# An antibody Fv against a PH domain-containing protein, swap by swap

Our target is a PH domain-containing protein, or possibly one domain of it: MAELTKEERKWLNDVQKVLNRCPSKRLGFATAGDRDITVYDSSFSDLIFIVLERERGDYIPTATKLGAVLGVIYFPSPVESTAG

Our starting antibody Fv is: VH: QVQLVESGGGVVRPGRSLRLSCAASGFTFSSYSMNWVRQAPGKGLEWVAYIFFGNDLKYYRDSVKGRFTISRDDSKNTLYLQMNSLRTEDTAVYYCARVEYGLDREGKPIVKMDVWGLGTTVTVSS VL: DIVMTQSPLSLSVTPGEPASISCRSSQSLVSSRGLSLLDWYLQKPGHSPQLLIYLASNRASGVPDRFSGSGSGTEYTLKISRVEAEDVGVYYCMQDFQGTGTFGQGTKLEIK

The predicted pose of the binder on its target:
């Protein structure tokens, strides 16, 4: 059975506390299965989907072309992308 | 100030080639997708080809695939249509048109083909 | 290809009276985000087409508010609340869902 260490539990709790303090709903988050979490302006979300569907593109490259990317958060390990 | 100007039309025999140009001014050309649309004499509008911004992805109507090539040179603010193996059915006025993507002041999507050129005439006759 | 069907193909309207043009698509034009990728254009005699309505219901810049667009799915309508002489021309609906485009056959509007 997988268990958290004391240090891992504290780290997860601290991360959750920081995330709970997010200052706005404008920040969107996207990943492509690497360590990067792309931070984008979520007001672009409908436009990003329209353009990527029309141009048969991918979310993060489309958001980048539209000027919607605001920054990146670098996770300590890859963020796995799963279907469904 | 936003303007599209087509050129390169003319009269040619079937089987020949022409290259159309569309000169763009007054906007950041590289940020826009582009269309070619044609209109045969006395007929309606017909989409011909589409080229995306940011990568060189292209779409064509079935009747021109393999004969026409859309391209762009962003350093020259110019869109092209290379028309090979011309047929009498290709006789038309050819327009270029830009596609704007963006958000309005309220943050709602803009997807519109708002700026059209004046057209250039291609006549294919024996 | 997505087939676009307009009706009527011709309209004769008394100035000041309303006009309505419908457009049907062979499949839904609604994106995954609930927006309809349907435009309306006017081509005045001797001119290039001009955009009237984009995303089914948004007026393009400079288009009078007597023009309105509505609809979703496969059925769309352009309405002119009070036709004026300058509205003469051919009206086209167009879809460009997923990057390929198709126009309707056009609706010719004339003044009685």
């Amino acid at each position: 059975m997988a268990e958290l260490t004391k240090e891992e539990r504290k780290w997860l709790n601290d991360v959750q506390k920081v995330l709970n303090r997010c200052p706005s709903k404008r920040l969107g988050f996207a990943t492509a299965g690497d360590r990067d979490i792309t931070v984008y302006d979520s007001s672009f979300s409908d436009l990003i989907f329209i353009v990527l569907e029309r141009e048969r593109g991918d979310y993060i490259p489309t958001a980048t072309k539209l000027g919607a990317v605001l920054g990146v958060i670098y996770f300590p390990s890859p963020v796995e992308s799963t279907a469904g | 100030q936003v303007q599209l100007v087509e050129s390169g039309g003319g009269v040619v025999r079937p089987g020949r080639s022409l290259r159309l140009s569309c000169a763009a001014s007054g906007f950041t050309f590289s940020s826009y997708s582009m269309n070619w649309v044609r209109q045969a004499p006395g007929k309606g509008l017909e989409w011909v080809a589409y080229i995306f911004f940011g990568n060189d992805l292209k779409y064509y109507r079935d009747s021109v695939k393999g004969r026409f090539t859309i391209s762009r040179d962003d350093s020259k603010n110019t869109l092209y249509l290379q028309m090979n193996s011309l047929r009498t059915e290709d006789t038309a006025v050819y327009y270029c048109a830009r596609v704007e993507y963006g958000l309005d002041r309220e943050g709602k999507p803009i997807v519109k083909m708002d700026v059209w050129g004046l057209g250039t005439t291609v006549t294919v006759s024996s | 290809d997505i087939v676009m069907t307009q009706s009527p193909l011709s309209l004769s309207v008394t100035p000041g009276e309303p006009a309505s043009i419908s457009c049907r698509s062979s499949q839904s034009l609604v994106s995954s985000r609930g927006l309809s990728l349907l435009d309306w254009y006017l081509q005045k005699p001797g001119h290039s087409p001009q955009l009237l309505i984009y995303l089914a219901s948004n007026r393009a810049s400079g288009v009078p508010d007597r023009f309105s667009g509505s609809g979703s799915g496969t059925e769309y309508t352009l309405k002119i609340s009070r036709v004026e002489a300058e509205d003469v021309g051919v009206y086209y609906c167009m879809q460009d869902f997923q990057g390929t485009g198709t126009f309707g056959q056009g609706t010719k509007l004339e003044i009685k």

The site is a largely helical surface. Target residues Phe44, Leu47, Phe49, Ile50 and Val51 make it hydrophobic, while Asp46, Glu53, Arg54, Lys65 and the loop residue Glu55 add charge. At the start, heavy CDR-H3 covers much of the hydrophobic part, and heavy CDR-H2 meets Glu55 and Lys65. Light CDR-L1 lies along the stretch from Ser45 to Glu53, and light CDR-L3 faces Arg54.

I label antibody residues heavy or light and number them sequentially along each chain; unlabelled residues belong to the target. Every structure and change in binding here is computed, with nothing measured at the bench. Each step makes one or two swaps in the best design so far, which we call the template.

## The rim: CDR-H2 and the light loops

Step 1 is heavy F52Y + light Q98R, and predicted affinity is about the same. Heavy Tyr52 keeps the contact with Glu55 and adds Val51, while heavy Tyr101 reaches Leu66. Light Arg98, like the glutamine before it, only grazes the target. The added contacts bring no clear benefit, so the starting design remains the template.

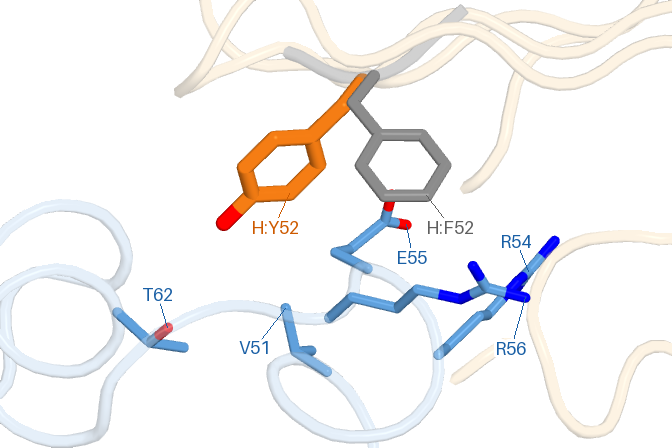
Heavy F52Y, with the old side chain gray, the new one orange, and target Val51, Arg54, Glu55, Arg56 and Thr62 blue. Only one of the repeated predictions is pictured each time, with dashes for its possible hydrogen bonds; a bond that most other predictions lack is treated as absent in the text.

Step 2, light L35Y + light G99A, gives higher predicted affinity. Light Leu35 rests on Ile50; tyrosine keeps that contact and also lies against Asp46, hydrogen bonding to it. Light Ala99 makes a backbone-to-backbone hydrogen bond with Arg54, which the glycine only brushes.

In exchange, heavy Val111 leaves Ile50, and light Asp96 loses its packing and salt bridge with Arg54. Tyrosine plausibly suits a spot where a hydrophobic residue adjoins an acid, but we cannot divide the credit between the swaps. Both go into the template.

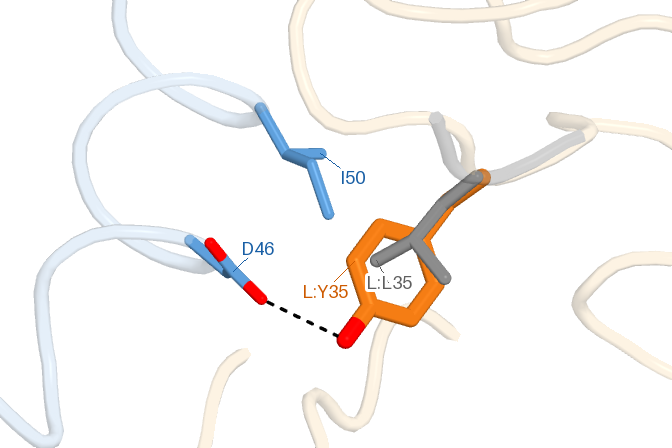
Light L35Y beside target Asp46 and Ile50.

## Around the hydrophobic face

With heavy L103K + light R33N in step 3, predicted affinity is lower. Heavy Leu103 sits on Phe44 and Leu47, whereas lysine gives up Leu47 and hydrogen bonds to Ser43. Light Arg33 has a hydrogen bond to Ser45 and a salt bridge to Asp46. Asparagine loses both, though it stays on Phe49 and bonds to the Asp46 backbone. Either swap could be responsible, and we keep neither.

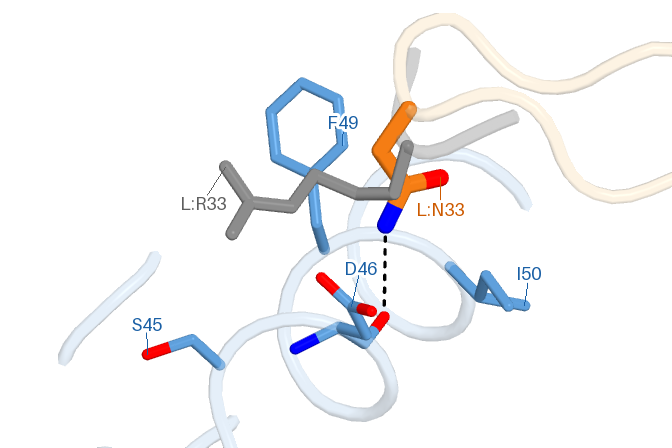
Light R33N with target Ser45, Asp46, Phe49 and Ile50.

Step 4 pairs heavy P109M + light A99Q, and predicted affinity falls below the template's. The methionine adds Asp46 to the proline's contacts with Leu47 and Ile50. The glutamine lies against Arg54 and still bonds to its backbone. Elsewhere, however, heavy Leu103 loses Leu47, heavy Phe52 loses Lys65, and heavy Tyr59 loses its bond to the Glu55 backbone. The larger side chains may unsettle the wider fit.

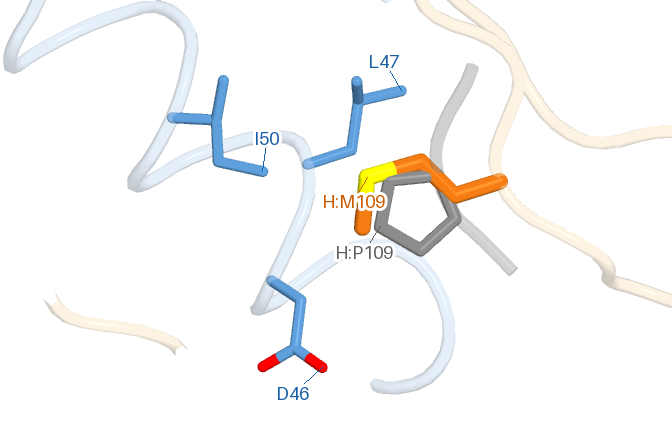
Heavy P109M against target Asp46, Leu47 and Ile50.

In step 5, heavy L57V + heavy L103D lowers predicted affinity. In the template, heavy Leu57 touches Glu55 and heavy Leu103 covers Phe44 and Leu47. The variant cannot be placed reliably on the target, so we have no new contacts to read. A carboxylate on that hydrophobic patch is a likely cost, although the valine may contribute.

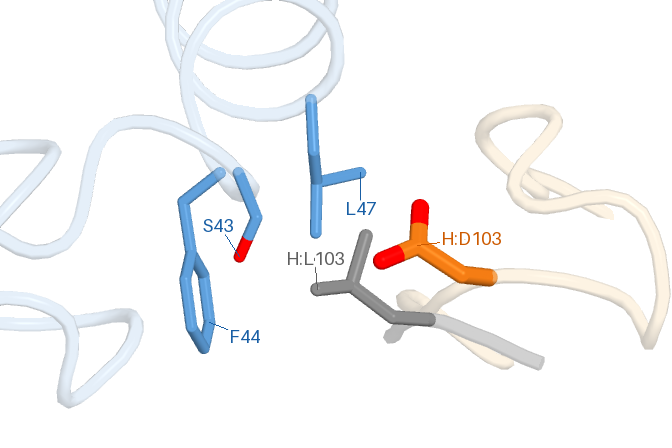
Heavy L103D with target Ser43, Phe44 and Leu47.

## CDR-H2 beside Glu55 and Lys65

Step 6 makes a single swap, heavy Y50N, and predicted affinity hardly moves. Heavy Tyr50 leans on Glu55 and hydrogen bonds to it, while asparagine scarcely reaches it. Light Asp96 regains its salt bridge with Arg54. Perhaps that compensates, or perhaps the tyrosine contributes little. The template stays.

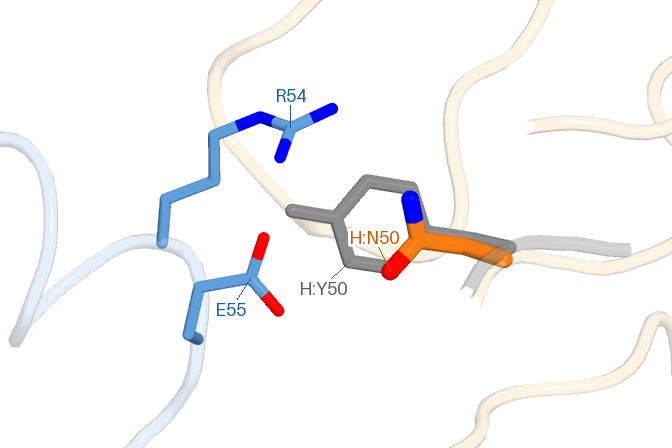
Heavy Y50N near target Arg54 and Glu55.

Heavy F52Y on its own, in step 7, leaves predicted affinity essentially level. Both rings contact Val51, Glu55 and Lys65, and the added hydroxyl shows no hydrogen bond to the target. We keep the phenylalanine.

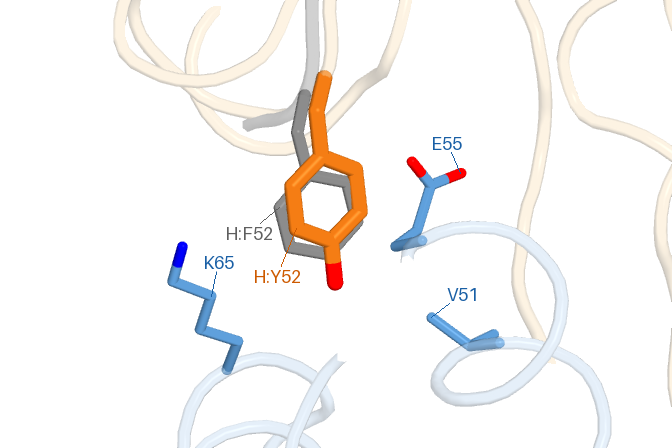
Heavy F52Y among target Val51, Glu55 and Lys65.

For step 8, heavy L57I + heavy Y59N, predicted affinity is again similar. Heavy Leu57 rests on Glu55 and heavy Tyr59 bonds to its backbone, but their replacements merely skim it. Light Ala99 also loses its backbone bond with Arg54. These contacts appear dispensable here, and the template is unchanged.

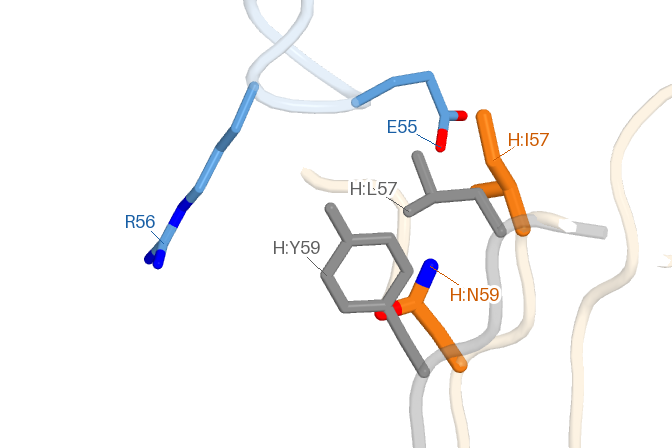
Heavy L57I + heavy Y59N beside target Glu55 and Arg56.

Step 9 brings heavy N55P + light D96W, with no clear change in predicted affinity. Proline gives up the hydrogen bond and packing that heavy Asn55 has with Lys65. Light Trp96 keeps the aspartate's backbone hydrogen bond to Arg54 and adds packing there, while the light Ala99 bond disappears. Gains and losses may cancel, and neither swap is kept.

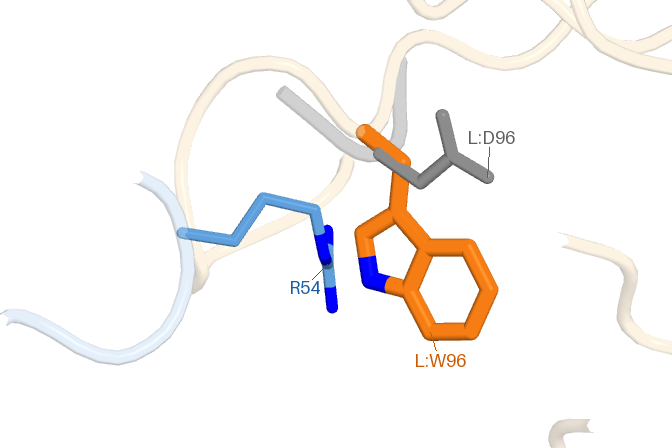
Light D96W next to target Arg54.

After heavy N55Y + heavy G107N in step 10, predicted affinity holds roughly steady. Heavy Tyr55 still contacts Lys65 but lacks the asparagine's hydrogen bond. Over in CDR-H3, heavy Asn107 settles against Ser43, which glycine hardly reaches. Both positions seem tolerant, and we stay with the template.

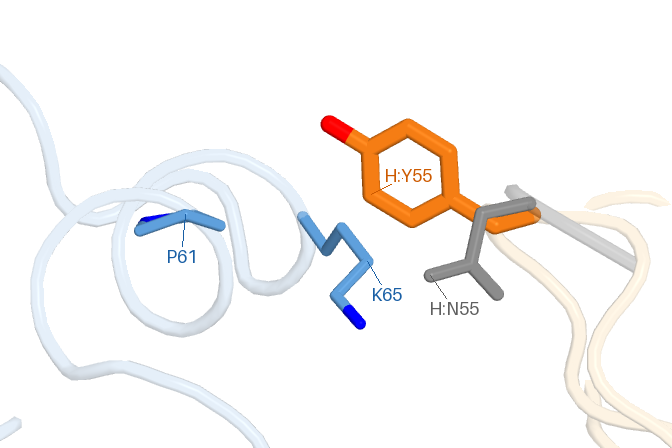
Heavy N55Y with target Pro61 and Lys65.

## The two flanks: Asp46 and the Glu55–Arg56 loop

Step 11 is light Y35R + light Q98L, and predicted affinity comes out lower. Light Arg35 stays on Ile50 and replaces the tyrosine's hydrogen bond and packing at Asp46 with a salt bridge. Light residue 98 remains marginal as leucine. At Arg54, light Asp96 regains its salt bridge and light Ala99 loses its bond. So new charge pairs do not guarantee a gain. I suspect the missing ring, though this pair does not isolate it.

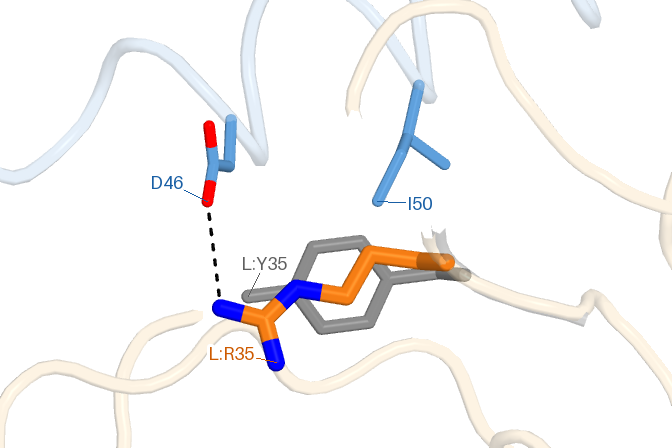
Light Y35R beside target Asp46 and Ile50.

Heavy L57N, step 12, raises predicted affinity. Where the leucine lies against Glu55, asparagine hydrogen bonds to the backbone of Arg56. This swap comes alone, so it earns the credit. A small amide probably suits the exposed loop backbone, to which leucine, valine and isoleucine side chains cannot hydrogen bond. Heavy Asn57 joins the template.

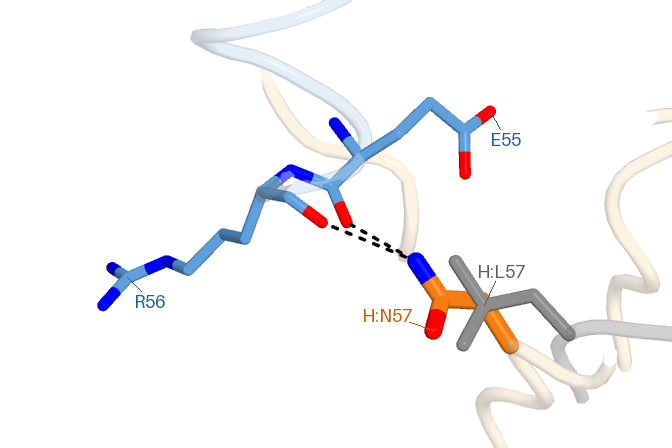
Heavy L57N at target Glu55 and Arg56.

Step 13 tries light Y35K, and the result is lower predicted affinity. Lysine retains Ile50 but loses the tyrosine's hydrogen bond and packing with Asp46, and heavy Pro109 also comes away from Asp46. Together with step 11, this suggests that a flexible positive side chain is a poor substitute for the ring and its hydroxyl, even beside an acid. The tyrosine stays.

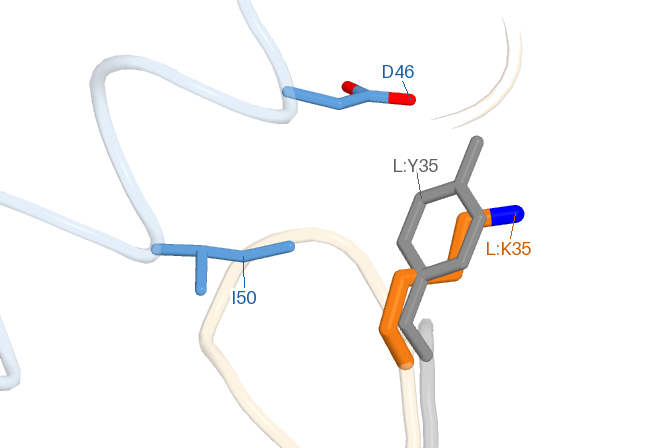
Light Y35K with target Asp46 and Ile50.

## Along the helices, from Lys65 to Ser45

Step 14 puts heavy F52Y on the current template, and predicted affinity is much the same. Either ring contacts Val51 and Glu55. Heavy Val111 picks up Arg54 and light Leu37 picks up Ile50, while heavy Tyr59 slips off Glu55. The hydroxyl looks neutral in this background too, and we leave it out.

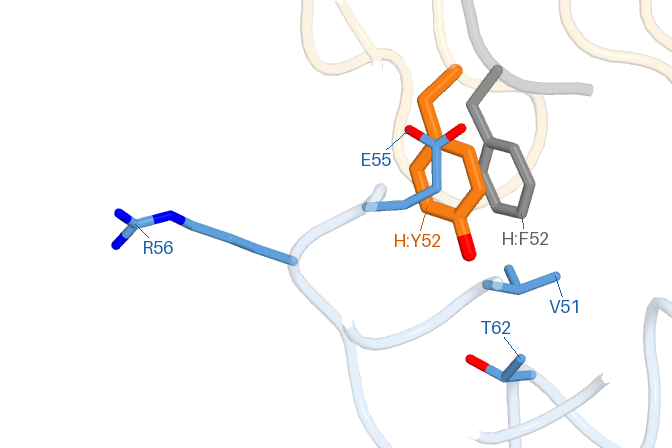
Heavy F52Y with target Val51, Glu55, Arg56 and Thr62.

With heavy G54Q + heavy V99L in step 15, predicted affinity is higher. Neither original residue has a consistent target contact. Heavy Gln54 now just grazes Lys65, heavy Leu99 grazes Arg54, and heavy Val111 comes to rest on Arg54. Such modest changes do not really explain the gain, although an effect on loop shape is possible. Both swaps enter the template.

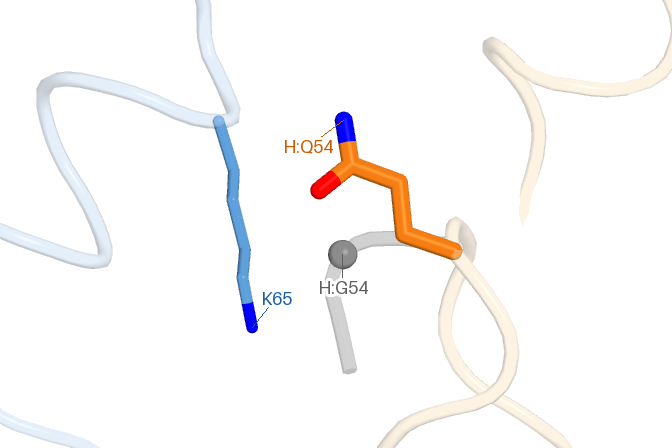
Heavy G54Q near target Lys65, with the old binder laid onto the new pose.

Step 16 combines light R33N + light F97E, and predicted affinity is far lower. As in step 3, light Asn33 keeps Phe49 and bonds to the Asp46 backbone, but loses the arginine's salt bridge and its bond to Ser45. Light Phe97 skims Glu53 and Arg54, and glutamate skims only Arg54.

Across the site, heavy Asn57 shifts its backbone partner from Arg56 to Glu55, and heavy Tyr59 loses its Glu55 packing and Arg56 bond. The missing arginine is a likely cause, but a new acid near Glu53 could add to the cost. We keep neither swap.

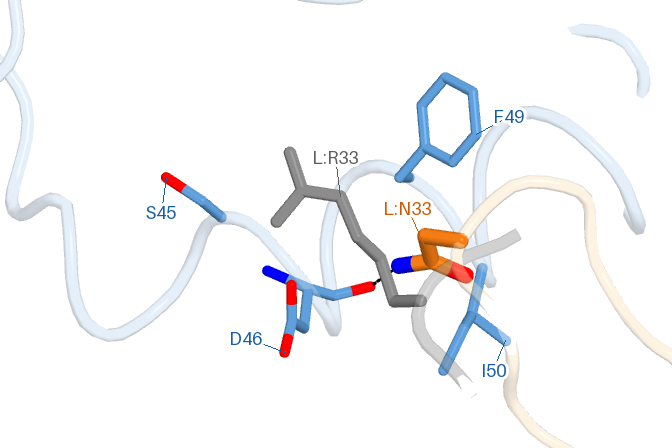
Light R33N beside target Ser45, Asp46, Phe49 and Ile50.

## The whole interface

The best design of the series carries light L35Y + light G99A + heavy L57N + heavy G54Q + heavy V99L: VH: QVQLVESGGGVVRPGRSLRLSCAASGFTFSSYSMNWVRQAPGKGLEWVAYIFFQNDNKYYRDSVKGRFTISRDDSKNTLYLQMNSLRTEDTAVYYCARLEYGLDREGKPIVKMDVWGLGTTVTVSS VL: DIVMTQSPLSLSVTPGEPASISCRSSQSLVSSRGYSLLDWYLQKPGHSPQLLIYLASNRASGVPDRFSGSGSGTEYTLKISRVEAEDVGVYYCMQDFQATGTFGQGTKLEIK

Its predicted affinity is far higher than that of the start, and its interface is modelled with moderate confidence.

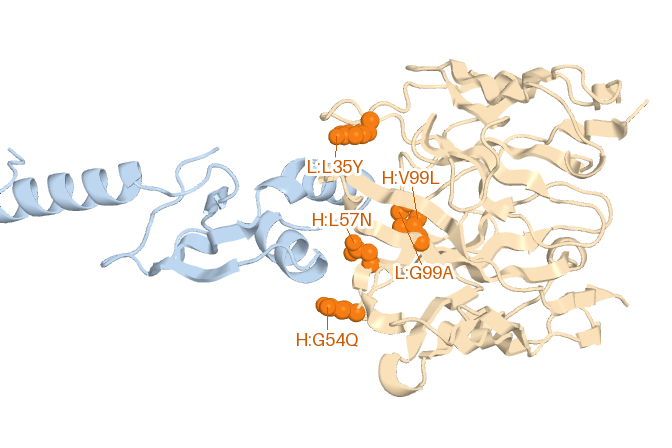
The whole final complex, with the target pale blue, the binder pale orange, and side chains that differ from the start as orange spheres.

So what does this target want? On the helical face, the predictions favor hydrophobic cover from heavy Tyr101, heavy Leu103 and heavy Pro109, although the tyrosine is never varied. Around Asp46, they favor light Arg33 for its salt bridge and light Tyr35 to span Asp46 and Ile50. At the Glu55–Arg56 loop they prefer a small hydrogen-bonding side chain, heavy Asn57, while heavy position 52 accepts phenylalanine or tyrosine. Light Ala99, heavy Gln54 and heavy Leu99 are supported only as members of pairs.

The predictions argue against lysine at light 35. On the evidence of paired swaps, they also discourage arginine there, charge at heavy 103, asparagine at light 33 (especially with glutamate at light 97), and added bulk at heavy 109 together with light 99.